# Nanobody mutations against dynein light chain

Target, a eukaryotic dynein light chain: MAQHALTAVIKLCEMEPEMQGFAIETGIRAAQDKSNEQEIASYIKKTFEEKYQPNWHCIVGRNFGAHVTFEAKNYIYFYIGQMGVLLFKSA

Starting nanobody: EVQLVESGGGLVQPGGSLRLSCAASGGTISGYFMGWFRQAPGKEREFVAAIDTGSGLTAYADSVKGRFTISADNSKNTAYLQMNSLKPEDTAVYYCAKHIGGAGTDWGQGTLVTVSS

Predicted starting complex, target first:
């Protein structure tokens, strides 16, 4: 679990600063606590829906392409180590 | 409510370095995410870096990765941003933030960094 295991890098973001901070915090916590990508994605989605209301979608994986439509100011794509996290709101 | 005071801003040449400090009072930084944001003239405030003061895990905007290093000293109740290889586009007011999960964010007043020849 050494310090070299996890550093997050934001690749693309359309979120207000407070929401952005919460997304990064939630992603890092999920990566520390969960054992696979699906559990990480589920945790992040559910956490965001509790705070910001449905419908949020989260995709977690090491190698994926994505092109999605999202509600303005409700999109972030970041890496935790080598693992990509895409989080966005769409009806 | 915590009070956050930034310091260390100033005028620096391209390629130079600065170290920003964020001293907290009225509350601890230990166990919280501390962050740096910046706002250039005419732009929205943008994320720069964050640290989980409990675990030491860090996050960076892609534009500063490899040039900036965030750190924290819980015993001094202070967060730091080491900025190296500064570029004119790094010119902004830099704000320290304490993120308390879902409860919101405490902001400092900001410190100006100007990168110019």

The site combined a target strand (Leu6 to Lys11) with a helical face (Pro17 to Gln32). The binder's Thr58, Tyr60 and Asp62 paired with the strand through backbone hydrogen bonds. Its Phe33, Phe37 and Phe47, with Leu57 of CDR2 and His99 of CDR3, lay against the helix. Salt bridges joined binder Glu44 and Asp62 to target Lys73 and Lys11, respectively.

Numbering is sequential along each chain, without an antibody scheme. Each step mutated the template, meaning the best design up to that point. All structures were modeled, and every binding effect is a prediction rather than a measurement.

## Step 1: tryptophan in place of Gly102

Tryptophan in place of the binder's Gly102 roughly tied with the template in predicted binding. Glycine had only grazed target Lys51. Tryptophan packed against Glu50 and Lys51, and its backbone and that of binder Gly101 hydrogen-bonded to Lys51. However, binder His99 lost its contact with target Phe22 and its hydrogen bond to Glu25, so gains and losses may have cancelled. The template was kept.

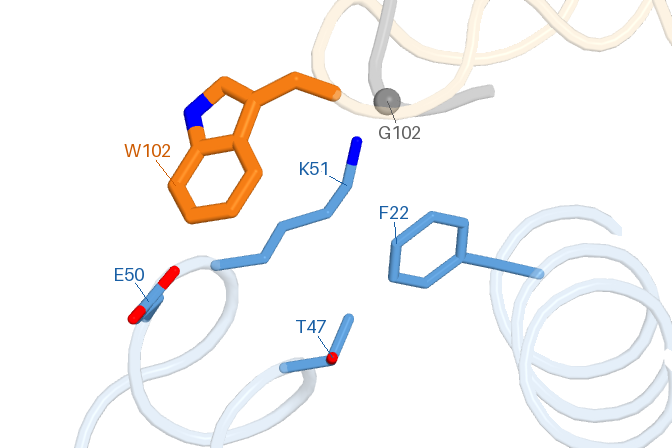
Tryptophan (new side chain, orange) in place of Gly102 (old, gray), with target Phe22, Thr47, Glu50 and Lys51 (blue). Each close-up shows one of several predicted models, with close polar atoms joined by dashes; some don't hold up in repeat predictions, and the text doesn't count them.

## Step 2: glutamine in place of Gly31

Our model estimated that glutamine in place of the binder's Gly31 left binding essentially unchanged. This CDR1 glycine had no lasting target contact, and glutamine merely brushed target Arg29. Binder His99 lost the same two interactions as before, hinting that they contributed little. The mutation was dropped.

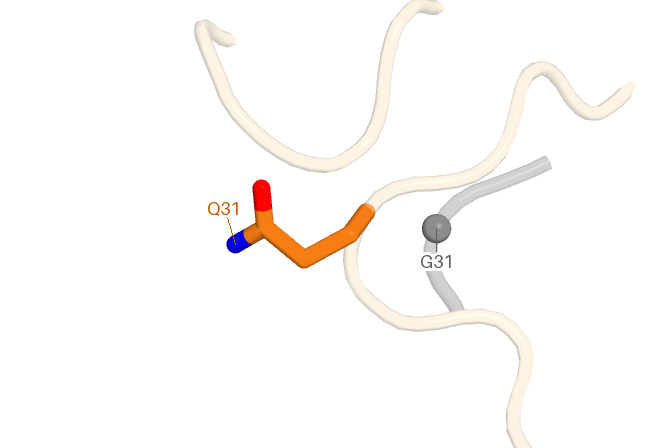
Glutamine in place of Gly31, with no target residue near enough to draw.

## Step 3: serine in place of Ala59

Given serine in place of the binder's Ala59, predicted binding fell sharply. Alanine had rested on target Ala8, in the middle of the strand pairing. The variant could not be placed reliably on the target, so its contacts are unknown. Plausibly, a hydroxyl was costly in a snug nonpolar spot without a hydrogen-bond partner. Alanine stayed.

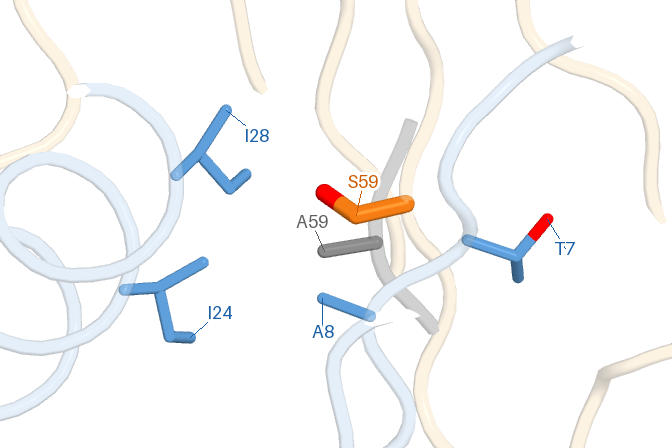
Serine in place of Ala59, with target Thr7, Ala8, Ile24 and Ile28.

## Step 4: serine in place of Leu57, glycine in place of His99

Serine in place of the binder's Leu57 was modeled together with glycine in place of His99, and the pair appeared to enhance binding greatly. Leucine had packed against target Leu6, Ile28 and Gln32. Serine still touched Leu6 and Ile28, and added hydrogen bonds to the Leu6 backbone and Gln32, a polar link between strand and helix that leucine's side chain cannot make.

Glycine gave up histidine's contacts with target Phe22 and Glu25, while neighboring binder Ile100 settled onto target Gly21. Neither mutation was tried alone, so the credit cannot be divided. The pair became the template.

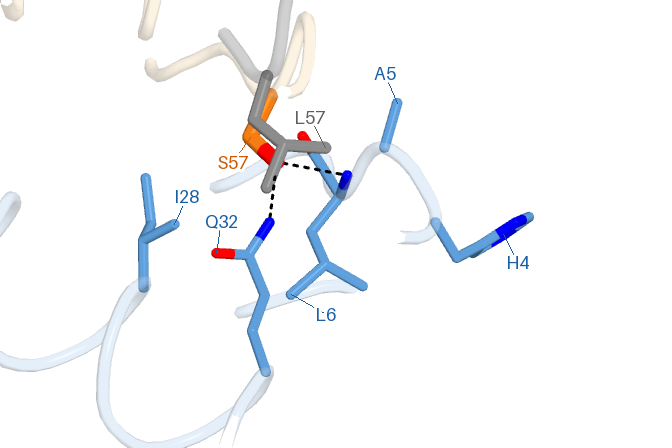
Serine in place of Leu57, with target His4, Ala5, Leu6, Ile28 and Gln32.

## Step 5: aspartate in place of Gly99

Aspartate in place of the binder's Gly99 made for a better predicted binder. Neither residue touched the target consistently, so contacts do not explain the gain. Replacing a flexible glycine may have steadied CDR3. Asp99 was carried forward.

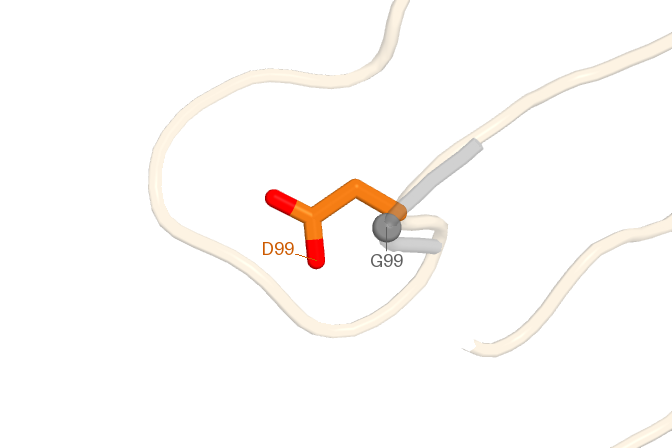
Aspartate in place of Gly99, with no target residue in drawing range.

## Step 6: asparagine in place of Ser57, glycine in place of Ala103

With asparagine in place of the binder's Ser57 and glycine in place of Ala103, the modeled hold on the target loosened. Asparagine kept the Leu6 backbone hydrogen bond and the packing on Leu6 and Ile28, but lost the bond to target Gln32. Binder Phe33 also came off Ile28. Position 103 only traded a glancing contact with target Lys51 for one with Glu18. The missing bond is a plausible cause, though a floppier CDR3 could have contributed. Both mutations were discarded.

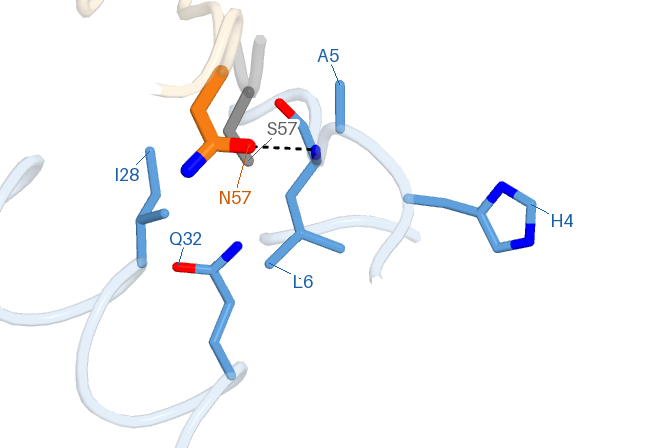
Asparagine in place of Ser57, with target His4, Ala5, Leu6, Ile28 and Gln32.

## Step 7: aspartate in place of Thr105

Aspartate in place of the binder's Thr105 had the advantage over the template in predicted binding. Threonine had skimmed target Glu18, whereas aspartate made no persistent contact. Elsewhere, binder Ile100 extended its packing to target Ile24 and Glu25, suggesting that CDR3 had shifted to seat it better. That may have outweighed the new, normally unfavorable proximity of binder Asp99 to the similarly charged Glu25. Asp105 joined the template.

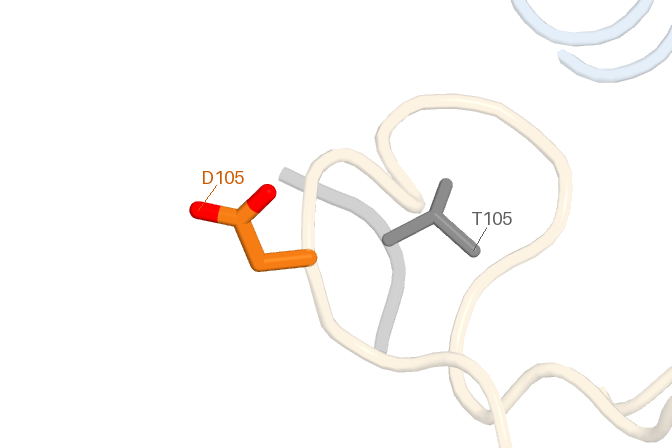
Aspartate in place of Thr105, with the old binder laid onto the new pose and no target residue near enough to draw.

## Step 8: threonine in place of Ser57

Our model estimated that threonine in place of the binder's Ser57 diminished binding. Threonine kept the packing on target Leu6 and Ile28 and the hydrogen bond to Gln32, but lost the bond to the Leu6 backbone. Its extra methyl group may have kept the hydroxyl from reaching both partners. In CDR3, Ile100 left target Glu25, and the Gly101 backbone lost a hydrogen bond to that residue. Serine was retained.

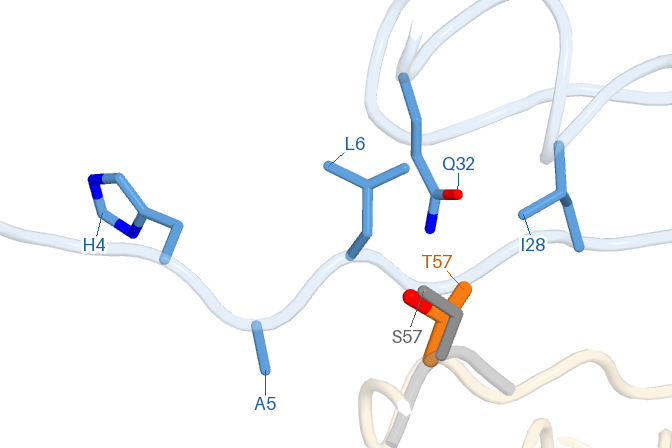
Threonine in place of Ser57, with target His4, Ala5, Leu6, Ile28 and Gln32.

## Step 9: valine in place of Ile100, lysine in place of Gly102

Given valine in place of the binder's Ile100 and lysine in place of Gly102, predicted binding stayed about level. The shorter valine kept target Gly21 but no longer reached Ile24 or Glu25. Lysine, like glycine, only grazed target Glu18 and formed no salt bridge. Either the lost packing mattered little or lysine's charge compensated on this acidic face. The template stood.

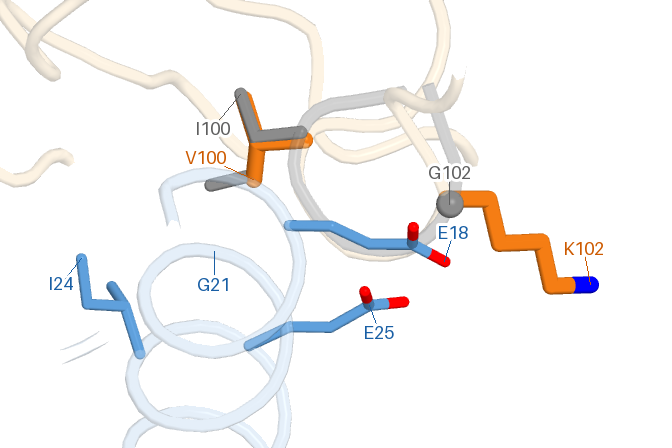
Valine in place of Ile100 and lysine in place of Gly102, with target Glu18, Gly21, Ile24 and Glu25.

## Step 10: asparagine in place of Gly56, glutamate in place of Ser57

Modeled together, asparagine in place of the binder's Gly56 and glutamate in place of Ser57 appeared to impair binding severely. Position 56 just brushed target Ala5 either way. Glutamate packed on Ala5, Ile28 and Gln32 and hydrogen-bonded to Gln32, but lost Leu6 altogether. Binder Lys65 gained contact with target Thr7, while Ile100 and Gly101 let go of Glu25. A long, charged side chain probably suited the site poorly, although losing glycine's backbone freedom could also have hurt. Neither mutation was kept.

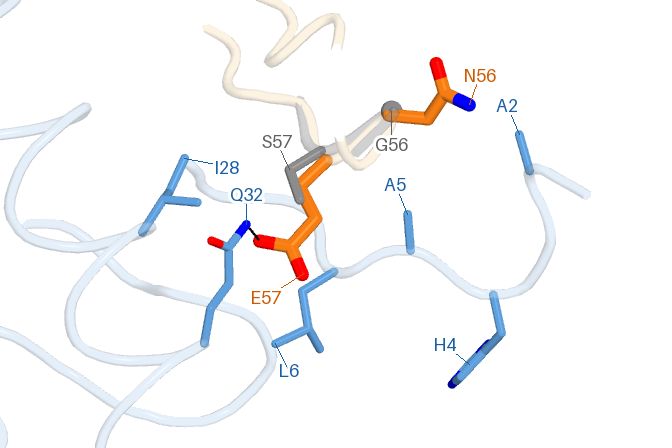
Glutamate in place of Ser57 and asparagine in place of Gly56, with target Ala2, His4, Ala5, Leu6, Ile28 and Gln32.

## Step 11: arginine in place of Thr58

Arginine in place of the binder's Thr58 made for an essentially unchanged predicted binder. Threonine had formed backbone hydrogen bonds with target Leu6 and Ala8, plus a side-chain bond to Thr7. Arginine preserved only the backbone pairing, and binder Gly101 lost its bond to target Glu25. Neither loss seemed costly. The template was unchanged.

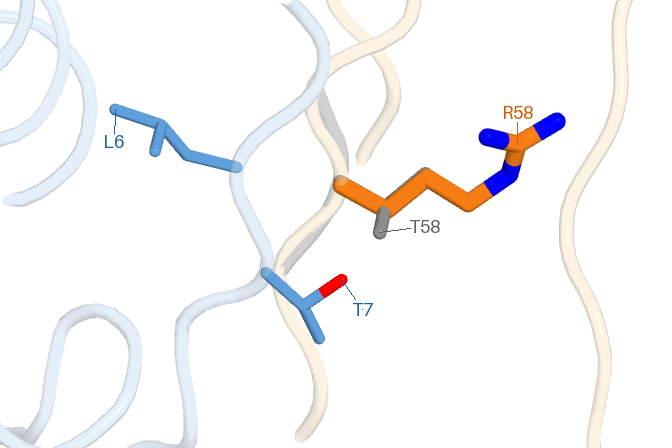
Arginine in place of Thr58, with target Leu6 and Thr7.

## Step 12: valine in place of Thr58

With valine in place of the binder's Thr58, the computed hold on the target was much the same. Valine has threonine's shape without the hydroxyl. It kept the backbone pairing and packed against target Thr7 instead of hydrogen-bonding to it, while binder Tyr60 lost contact with Thr7. The hydroxyl again appeared dispensable, but valine was not adopted.

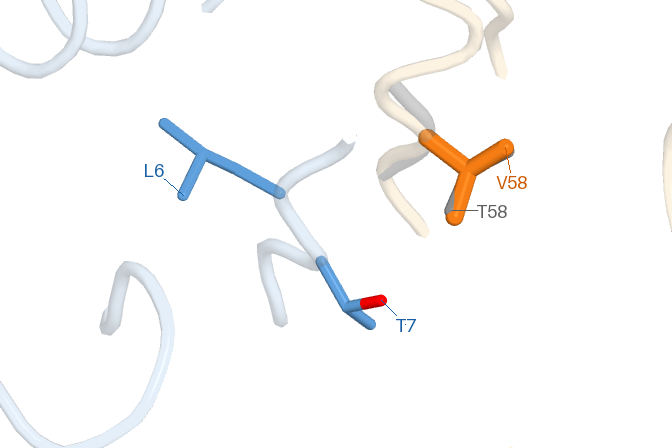
Valine in place of Thr58, with target Leu6 and Thr7.

## Step 13: leucine in place of Thr58

Leucine in place of the binder's Thr58 came out about even with the template in predicted binding. The Thr7 hydrogen bond disappeared, as did the packing of binder Ala59 on target Ala8 and of Tyr60 on Thr7. The backbone bonds to Leu6 and Ala8 survived, and seemed to be this position's main contribution. Threonine stayed.

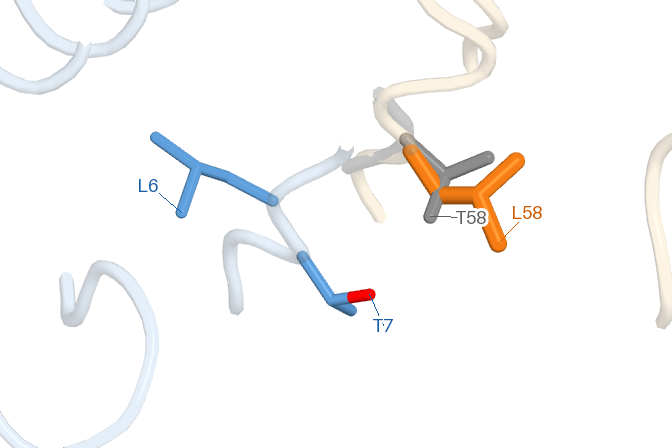
Leucine in place of Thr58, with target Leu6 and Thr7.

## Step 14: tyrosine in place of Thr58

Our model estimated that tyrosine in place of the binder's Thr58 weakened binding. It kept the backbone pairing and replaced the hydrogen bond to target Thr7 with packing. Binder Tyr60 lost Thr7, and both Ile100 and Gly101 lost target Glu25. Each loss had been tolerated in another variant, so perhaps their combination mattered, or the rigid ring nudged the binder out of position. The mutation was set aside.

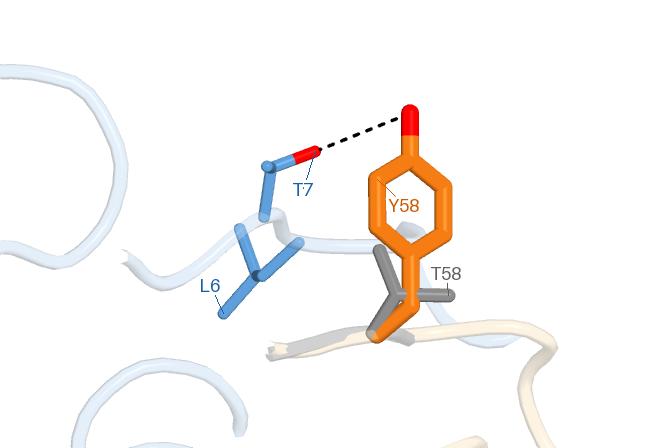
Tyrosine in place of Thr58, with target Leu6 and Thr7.

## Step 15: phenylalanine in place of Ile100

Given phenylalanine in place of the binder's Ile100, predicted binding dropped. The ring touched target Gly21 but not Ile24 or Glu25. Binder Trp107 gained contact with target Glu18, but Phe47 came off Ile24, and the hydrogen bonds from Thr58 to Thr7 and Gly101 to Glu25 broke. Valine's similarly reduced packing had been tolerated alongside Lys102, so the likelier problem was bulk disturbing the wider interface. Isoleucine remained.

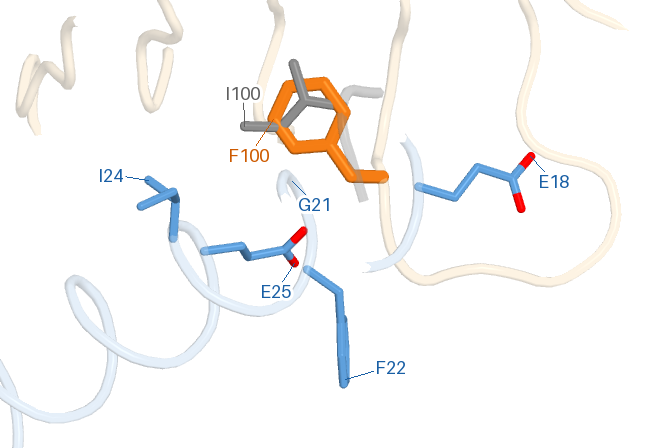
Phenylalanine in place of Ile100, with target Glu18, Gly21, Phe22, Ile24 and Glu25.

## Step 16: leucine in place of Gly101

Leucine in place of the binder's Gly101, when modeled, appeared to impair binding greatly. It packed on target Phe22 but gave up glycine's backbone hydrogen bond to Glu25. Binder Ile100 lost target Ile24 and Glu25, and Thr58 lost its bond to Thr7. Because arginine at 58 had shed both bonds harmlessly, the deeper cause may have been a loop shape or close approach that only glycine allowed. Gly101 was kept.

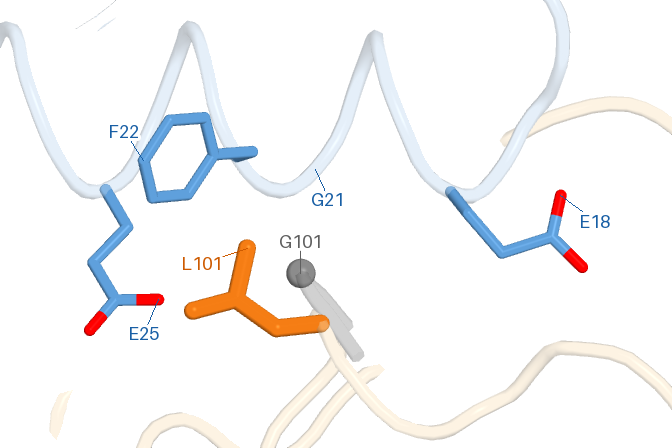
Leucine in place of Gly101, with target Glu18, Gly21, Phe22 and Glu25.

## The resulting design

The best design was the template from step 7, with Ser57, Asp99 and Asp105. It was predicted to bind far better than the starting nanobody, with a confidently modeled interface.

Final sequence: EVQLVESGGGLVQPGGSLRLSCAASGGTISGYFMGWFRQAPGKEREFVAAIDTGSGSTAYADSVKGRFTISADNSKNTAYLQMNSLKPEDTAVYYCAKDIGGAGDDWGQGTLVTVSS

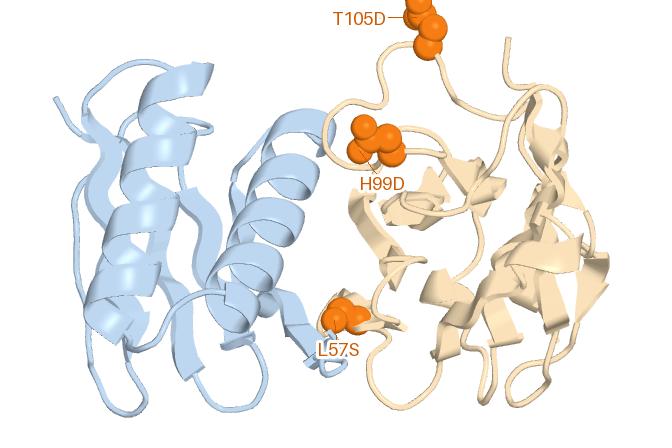
The final complex, with the target pale blue, the binder pale orange and the side chains that differ from the start as orange spheres.

## What this target wants from a binder

The predictions favored backbone pairing with the target's Leu6, Ala8 and Ile10 through binder positions 58, 60 and 62. Position 58 accepted threonine, arginine, valine or leucine, while position 59 preferred small, nonpolar alanine. At 57, serine did best, probably by hydrogen-bonding to both the Leu6 backbone and Gln32.

On the helix, the models favored a branched aliphatic residue at binder position 100 over target Gly21, followed by glycine at 101. Aspartates at 99 and 105 helped, apparently indirectly. The binder's phenylalanines at 33, 37 and 47 and its two salt bridges persisted in the final interface but were never varied.

The predictions argued against side chains larger than serine at 57, a hydroxyl at 59, aromatic rings at 58 or 100, and bulk at 101. Larger side chains at 31 and 102 brought no predicted benefit.